Side-chain swaps in an antibody against a Streptomyces zinc finger protein

The starting design is an antibody Fv, a heavy and a light variable domain, modelled against mostly loop residues of a Streptomyces zinc finger protein. Structures and outcomes alike are computed rather than measured, with each effect reflecting how a prediction model rates the interface.

Target: MTEIVVYELDRPAAAPGGTQRRVRRVHVAPAAPGSHTVAGPRTLCGKDTFAMETTGLRPSEHPGEPWYPTEHASVACPDCDAVMEV

Starting design: VH: EVKLVESGGGLVKLGGSLKLSCAASGFTFSSYAMSWVRQTPEKRLELVAAITENGAKTYYPDTVKGLFTISRDNAKNTLYLQMSRLKSEDTALYYCTRNLEENSANDALGYWGQGTSVTVSS VL: DIVLTQSTSSLSASLGDRVTITCRASQDVDDDLSWYQQRPDGTVKLLIYYADELYSGVPSRFSGSGSGTDYSLTITNLEQEDIATYFCQQYSATTPYTFGGGTKLEIK

A model of the two together, with the target as the first chain:
């Protein structure tokens, strides 16, 4: 049971080094069947992942830590957080 | 000049199948997410499929999920829509569309083809 | 799904007029909203993206405004070539793309 952190992104904005998109919300999704690097079609909260950015972060690799990156704690999806809580 | 040319539309019987093509030119095809948007006889616009630039992810609304398949051949600069078990509700003008910006899955539809007509008859 | 409502389905105006076309979303779309022009021949072109960004090559007499759930397209100094149907569209990352029902503009 591999979960992958995914980002819901804001619109592009100009930044040094090119266009950047800020993280609007952090979600988590089960990995696609047969993969541990590709997010499945839906987050744990039921949102479509098509337009979300797949990260390299898998919460199972960091037990005892929050499932989300600490720099994005303020935008962690509360519904995904509730499901990640056992 | 960005150019999108749809083909493969026509008259098809209820329950039939049809495969649409969209030939793309004037841009780096593999850098852009693509979609099929249809316009019904009532003139409503509906997304029917979307695909990411490398084809790794697809999206379908519930109305066509399991019936339509979007695909792309980046070597041939071609987008496809395979439609199966066609219903009268699938009668529409089908547009090929390209997202506005590179590597952007949720985006405005920057370019539209002329459309190819599909008519489903009994 | 997010429902987009264009409350005016048909609109008649004179050359040189200023017209405003509205689009209301059933929930906040966070400015992920675009406007399209569909000419009578079926040709569709992007006018505005991110609610108020004018697409390259679009005349400056077109403008977009709004936020949250309420958005507008304004055309000033109306010209004959502006005869078309205008659609809004949302492209929020968390829902499928949806379109407004369209507003048909005629020049009297």
């Amino acid at each position: 049971m591999t979960e992958i952190v995914v980002y819901e992104l804001d619109r592009p904005a100009a930044a040094p080094g090119g266009t950047q998109r800020r993280v609007r919300r952090v979600h988590v999704a089960p990995a696609a069947p047969g993969s541990h690097t590709v997010a499945g079609p839906r987050t744990l909260c039921g949102k479509d992942t098509f337009a979300m950015e797949t990260t390299g972060l898998r919460p199972s690799e960091h037990p005892g830590e929050p499932w989300y990156p600490t720099e994005h704690a303020s935008v962690a999806c509360p519904d995904c957080d509730a499901v990640m809580e056992v | 000049e960005v150019k999108l040319v749809e083909s493969g539309g026509g008259l098809v019987k209820l329950g039939g199948s049809l495969k649409l093509s969209c030939a793309a030119s004037g841009f780096t095809f593999s850098s852009y997410a693509m979609s099929w948007v249809r316009q019904t006889p009532e003139k409503r616009l509906e997304l029917v499929a979307a695909i990411t630039e490398n084809g790794a992810k697809t999206y379908y609304p519930d109305t066509v999920k399991g019936l339509f398949t979007i695909s792309r051949d980046n070597a041939k600069n071609t987008l496809y829509l395979q439609m199966s078990r066609l219903k009268s509700e699938d009668t529409a003008l089908y547009y090929c569309t390209r997202n506005l910006e590179e590597n952007s899955a949720n985006d405005a539809l920057g370019y539209w083809g002329q459309g190819t007509s599909v008519t489903v008859s009994s | 799904d997010i429902v987009l409502t264009q409350s005016t389905s048909s609109l008649s105006a004179s050359l040189g007029d200023r017209v405003t076309i509205t689009c209301r979303a059933s929930q906040d779309v966070d400015d992920d909203l675009s406007w399209y022009q569909q000419r009578p021949d079926g040709t569709v072109k992007l006018l505005i993206y991110y609610a108020d960004e004018l697409y390259s090559g679009v005349p400056s007499r077109f403008s977009g405004s709004g936020s949250g759930t309420d958005y507008s397209l304004t055309i000033t100094n109306l010209e004959q070539e502006d005869i078309a149907t205008y659609f809004c569209q949302q492209y929020s990352a968390t829902t499928p793309y949806t379109f407004g029902g369209g507003t048909k503009l005629e020049i009297k």

Numbering runs sequentially along each chain, without an antibody scheme. Binder residues are labelled heavy or light, and all others belong to the target.

Heavy Ala50, Thr52, Lys57 and Tyr59, in CDR-H2, gather around target Phe50. In CDR-H3, heavy Ala105 lies against Phe50 and Ala51, while heavy Ser104 and Asn106 hydrogen-bond to Arg21. Light Asp30 and Asp32 form salt bridges with Arg24, light Tyr50 rests on Arg11 and Pro12, and light Thr94 meets Glu8 and Lys47. Each variant is built on and compared with the current lead, initially this design.

1. The first swap is heavy p.Lys57Leu, in CDR-H2. The lysine lies against target Phe50 and hydrogen-bonds to the backbone of Thr49, Phe50 and Met52. The variant underperforms in silico by a wide margin and is dropped. No reliable bound arrangement emerges. Leucine offers hydrophobic surface but has no amino group to donate to backbone carbonyls, which probably explains the loss.

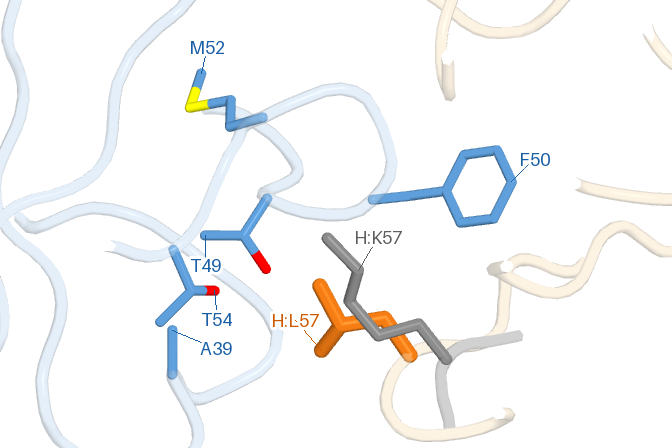
Heavy p.Lys57Leu near target Thr49, Phe50 and Met52, with the old side chain gray, the new one orange and target residues blue. Only one of the repeated predictions is pictured each time, with dashes for its possible hydrogen bonds; the description keeps to bonds found in a majority of the models.

2. Heavy p.Ser104Val replaces a CDR-H3 serine that hydrogen-bonds to target Arg21. This variant outperforms the starting design in silico and becomes the current lead. Valine only grazes Pro12 and Arg21, while light Thr94 gains a backbone-to-backbone hydrogen bond with Asp48. A nonpolar group may suit the neighborhood of the proline ring, though such faint contact only partly explains the gain.

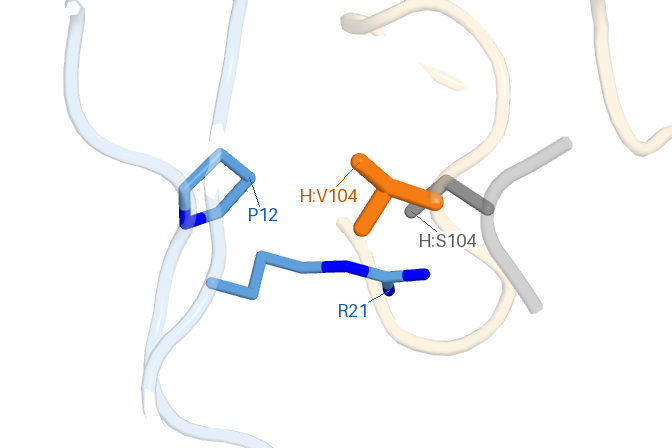
Heavy p.Ser104Val with target Pro12 and Arg21.

3. Next comes heavy p.Tyr59Phe + light p.Asp30Phe. The tyrosine packs against target Asp48 and Phe50; the CDR-L1 aspartate lies against Arg24 and forms a salt bridge with it, but sits near the like-charged Glu8. The pair performs about level with the current lead in silico and is not kept. Both phenylalanines preserve the packing. Losing the salt bridge may be offset by relief of the repulsion, but the swaps' separate effects are unknown.

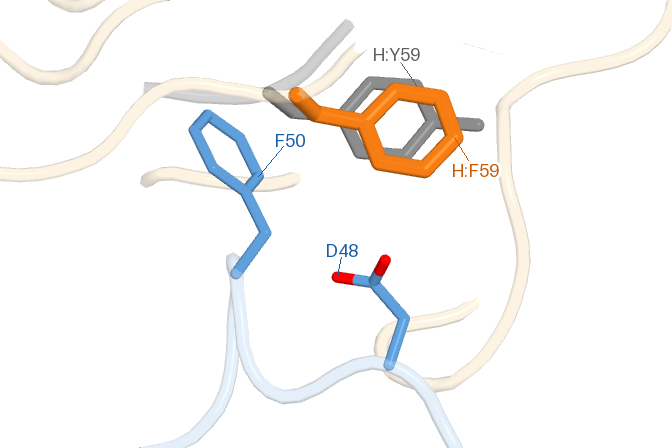
Heavy p.Tyr59Phe with target Asp48 and Phe50.

4. Heavy p.Lys57Leu is now made alongside heavy Val104. Here the lysine rests on target Phe50 and hydrogen-bonds to the backbone of Phe50 and Met52. In silico the variant heavily underperforms, so lysine stays. Again the model cannot place the antibody with confidence, strengthening the inference that these backbone bonds anchor it.

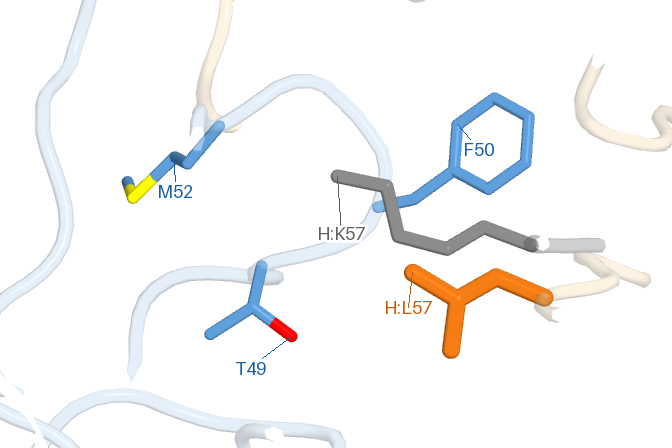
Heavy p.Lys57Leu beside target Thr49, Phe50 and Met52.

5. Light p.Thr94Met alters CDR-L3, where threonine touches target Glu8, Lys47 and Met52 and bonds backbone to backbone with Asp48. The result is a variant that underperforms badly in silico and is set aside. Methionine merely brushes Lys47, and light Asp30 is no longer near Glu8. The longer side chain probably cannot fit where the loop approaches the target so closely.

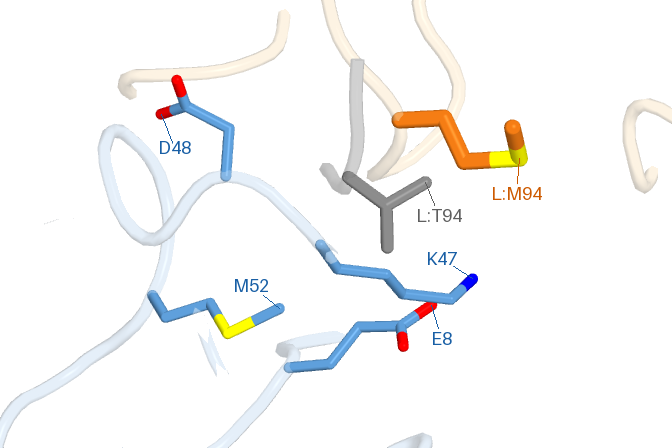
Light p.Thr94Met among target Glu8, Lys47, Asp48 and Met52.

6. One position along, light p.Thr95Pro replaces a threonine with no consistent target contact. It outperforms in silico, and the current lead now carries it with heavy Val104. Proline packs against target Asp48 and Phe50. Light Thr94 gives up its Glu8 contact and its backbone bond to Asp48, and light Asp30 escapes the nearby charge of Glu8. The new packing, perhaps helped by a stiffer loop, appears to outweigh the lost contacts.

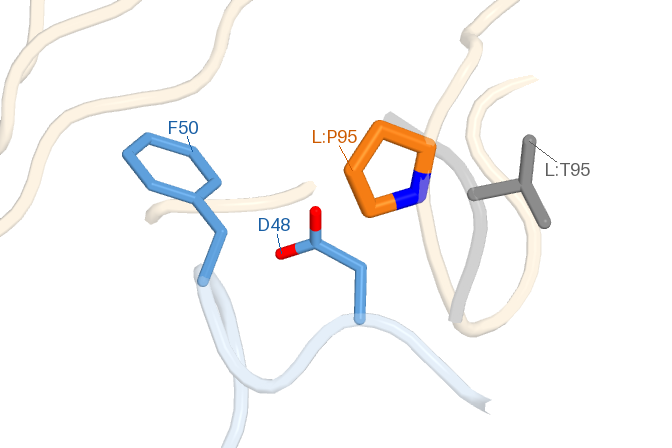
Light p.Thr95Pro with target Asp48 and Phe50.

7. Light p.Tyr97Phe removes the hydroxyl from a CDR-L3 ring that leans on target Phe50. Performance in silico is essentially unchanged, and tyrosine is retained. Phenylalanine makes only glancing contact with Phe50, suggesting that neither the hydroxyl nor close packing here contributes much.

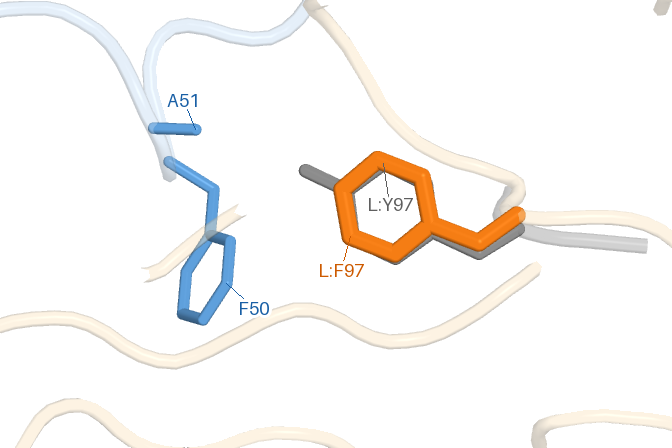
Light p.Tyr97Phe near target Phe50 and Ala51.

8. Heavy p.Val104Ser restores the original residue where valine, in the current lead, now packs against target Pro12. The variant underperforms sharply in silico and is discarded. Serine scarcely reaches Arg21 and does not recover its earlier hydrogen bond. Heavy Glu101 also loses Pro12, and light Tyr97 loses Phe50. Valine's nonpolar contact seems to help seat the neighboring residues too.

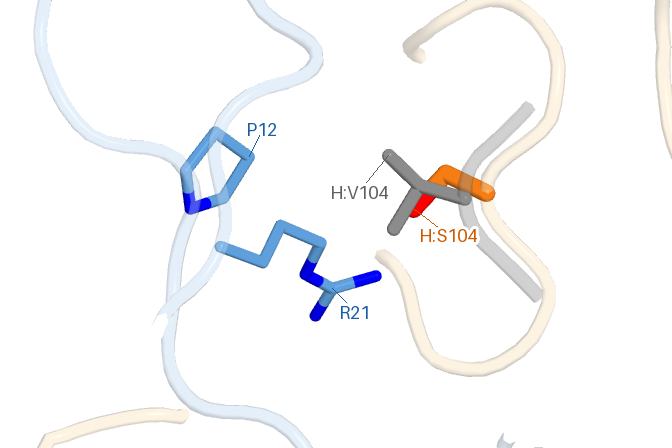
Heavy p.Val104Ser with target Pro12 and Arg21.

9. Heavy p.Val104Thr exchanges a methyl group for a hydroxyl on the side chain that meets target Pro12. Valine stays, as this variant greatly underperforms in silico. Threonine just skims Arg21; heavy Glu101 leaves Pro12, light Pro95 leaves Phe50, and light Asp30 comes near the like-charged Asp10. Because threonine and valine are almost the same shape, the comparison points to a need for nonpolar character.

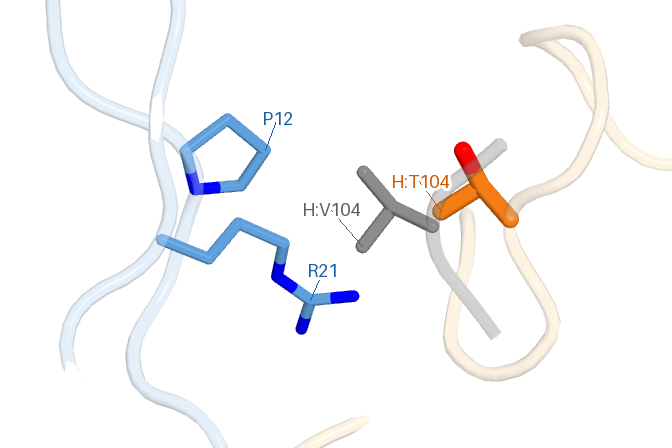
Heavy p.Val104Thr with target Pro12 and Arg21.

10. In CDR-L2, light p.Tyr50Ile replaces a ring lying against target Arg11. The variant underperforms in silico and is not adopted. Isoleucine still touches Arg11, which gains a salt bridge from light Asp32 and a hydrogen bond from the light Asp30 backbone. However, light Asp30 stops packing against Arg24 and nears Asp10, while heavy Glu101 loses Pro12. A flat ring may hold the arginine's loop in a more favorable position.

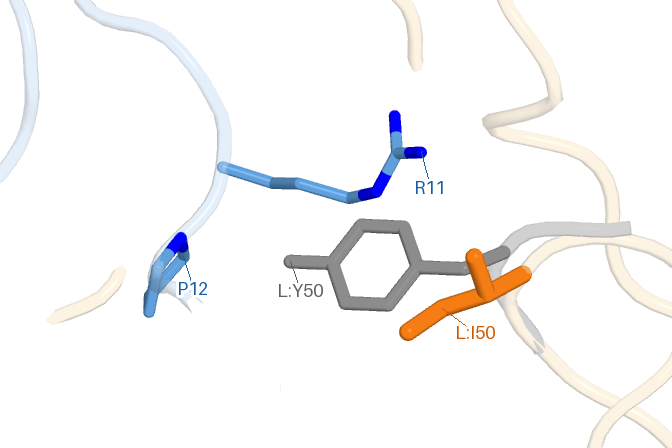
Light p.Tyr50Ile beside target Arg11 and Pro12.

11. Light p.Pro95Gly takes away the ring that contacts target Asp48 and Phe50. In silico this underperforms the current lead by far, and proline is kept. The model finds no dependable docking. Glycine removes packing surface and frees the backbone, and either could unsettle CDR-L3.

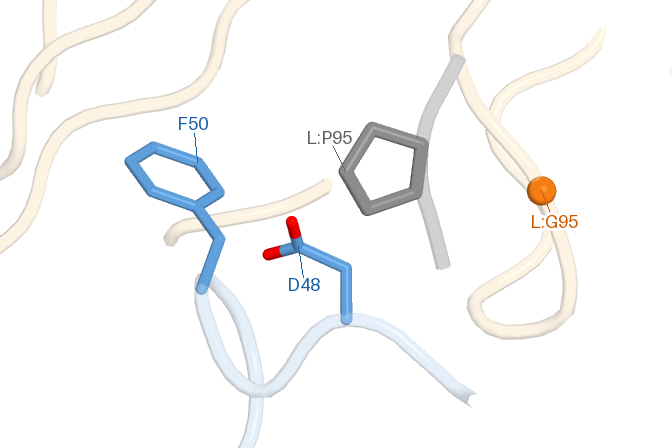
Light p.Pro95Gly with target Asp48 and Phe50.

12. Heavy p.Val104Gly removes the side chain resting on target Pro12. The variant underperforms severely in silico and is rejected. Its placement on the target is too uncertain to read contacts from. Together with serine and threonine, glycine suggests that this position needs some nonpolar bulk, although added loop flexibility may also matter.

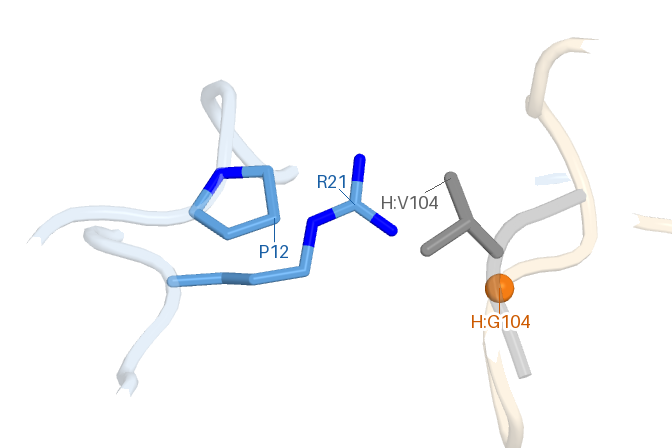
Heavy p.Val104Gly near target Pro12 and Arg21.

13. Light p.Tyr50Phe + p.Ala93Gln changes the tyrosine against target Arg11 and a CDR-L3 alanine against Glu8. Together they underperform by a large margin in silico, and neither is carried forward. Phenylalanine keeps Arg11, while glutamine touches Glu8 and Arg24 and hydrogen-bonds to the Leu9 backbone. Meanwhile light Asp32 loses its Arg24 salt bridge, light Asp30 its Arg24 packing, and heavy Glu101 its Pro12 contact. Glutamine may crowd Arg24, but the missing tyrosine hydroxyl could also be responsible.

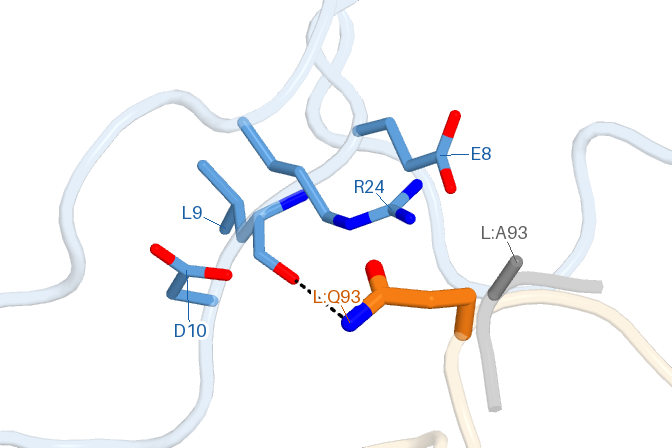
Light p.Ala93Gln among target Glu8, Leu9, Asp10 and Arg24.

14. Light p.Ser92His + p.Thr94Ser edits a CDR-L3 serine that hardly reaches target Arg24 and the threonine now resting on Lys47. This combination outperforms in silico, and both swaps enter the current lead. Histidine hydrogen-bonds to Arg24, and the new serine packs against Asp48 and hydrogen-bonds to its backbone. Light Asp30 loses its Arg24 packing and approaches Asp10. The added hydrogen bonds plausibly outweigh those costs, though neither swap can be credited alone.

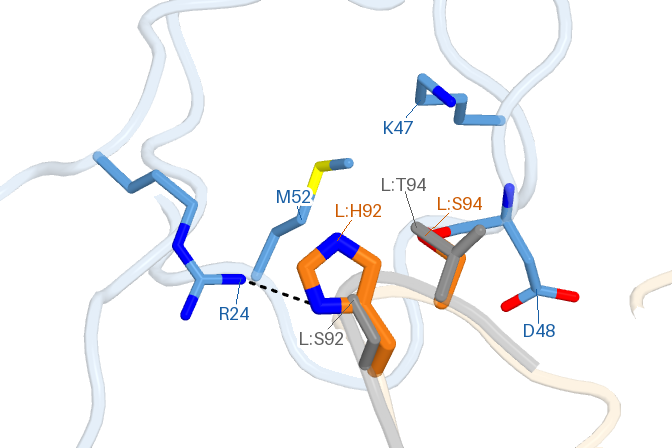
Light p.Ser92His + p.Thr94Ser with target Arg24, Lys47, Asp48 and Met52.

15. Heavy p.Ala33Thr + light p.His92Glu replaces a CDR-H1 alanine with no lasting contact and the histidine bonded to target Arg24. Against the current lead, the pair underperforms in silico and is dropped. Threonine reaches Phe50, and glutamate forms a salt bridge with Arg24 but sits close to Glu8. Repulsion from Glu8 may be the cost, or threonine may crowd Phe50; this variant cannot separate them.

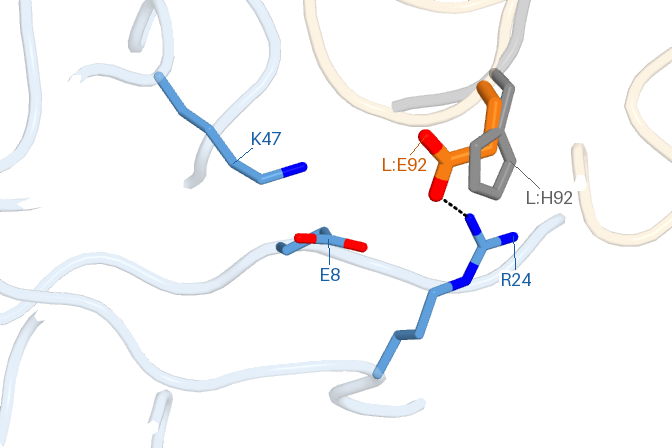
Light p.His92Glu with target Glu8, Arg24 and Lys47.

16. Light p.Tyr50Gln puts a flexible amide in place of the ring against target Arg11. It underperforms in silico, leaving tyrosine in place. Glutamine maintains the Arg11 contact, but heavy Glu101 loses Pro12, as in every variant that replaces this tyrosine. The full side chain, perhaps including its hydroxyl, may help position that target loop.

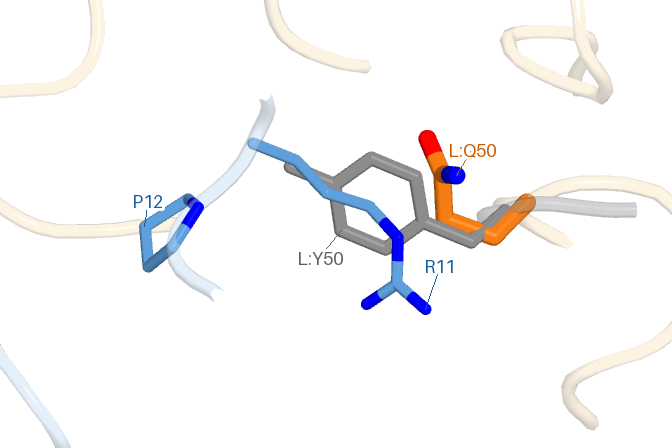
Light p.Tyr50Gln beside target Arg11 and Pro12.

The best design overall is variant 14, carrying heavy p.Ser104Val and light p.Ser92His + p.Thr94Ser + p.Thr95Pro. It far outperforms the starting design in silico, and its interface is predicted with confidence.

Final design: VH: EVKLVESGGGLVKLGGSLKLSCAASGFTFSSYAMSWVRQTPEKRLELVAAITENGAKTYYPDTVKGLFTISRDNAKNTLYLQMSRLKSEDTALYYCTRNLEENVANDALGYWGQGTSVTVSS VL: DIVLTQSTSSLSASLGDRVTITCRASQDVDDDLSWYQQRPDGTVKLLIYYADELYSGVPSRFSGSGSGTDYSLTITNLEQEDIATYFCQQYHASPPYTFGGGTKLEIK

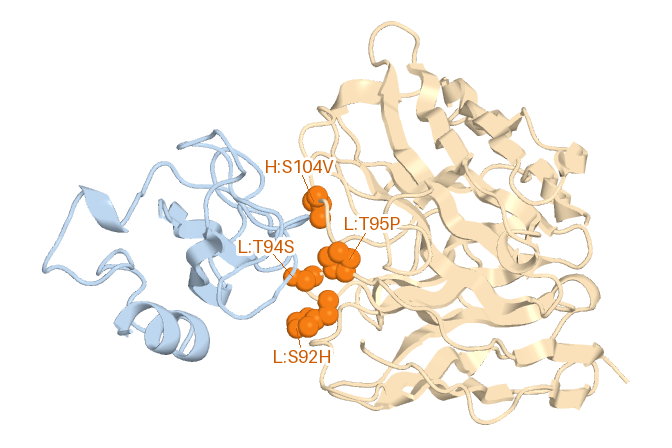
The whole final complex, with the target pale blue, the binder pale orange and side chains that differ from the start as orange spheres.

The predictions favor a binder that surrounds target Phe50 and hydrogen-bonds to the backbone of its loop. That calls for lysine at heavy 57 and proline at light 95, with an aromatic ring retained at heavy 59. Around Arg11 and Pro12, they favor nonpolar valine at heavy 104 and tyrosine at light 50. Light Asp30 and Asp32 pair with Arg24, and histidine at light 92 together with a small serine at light 94 adds hydrogen bonds to Arg24 and Asp48.

The predictions argue against leucine at heavy 57, polar residues at heavy 104, glycine at heavy 104 or light 95, methionine at light 94, and isoleucine or glutamine at light 50. More tentatively, since the evidence comes from paired swaps, they discourage extra bulk at light 93 and added negative charge beside target Glu8.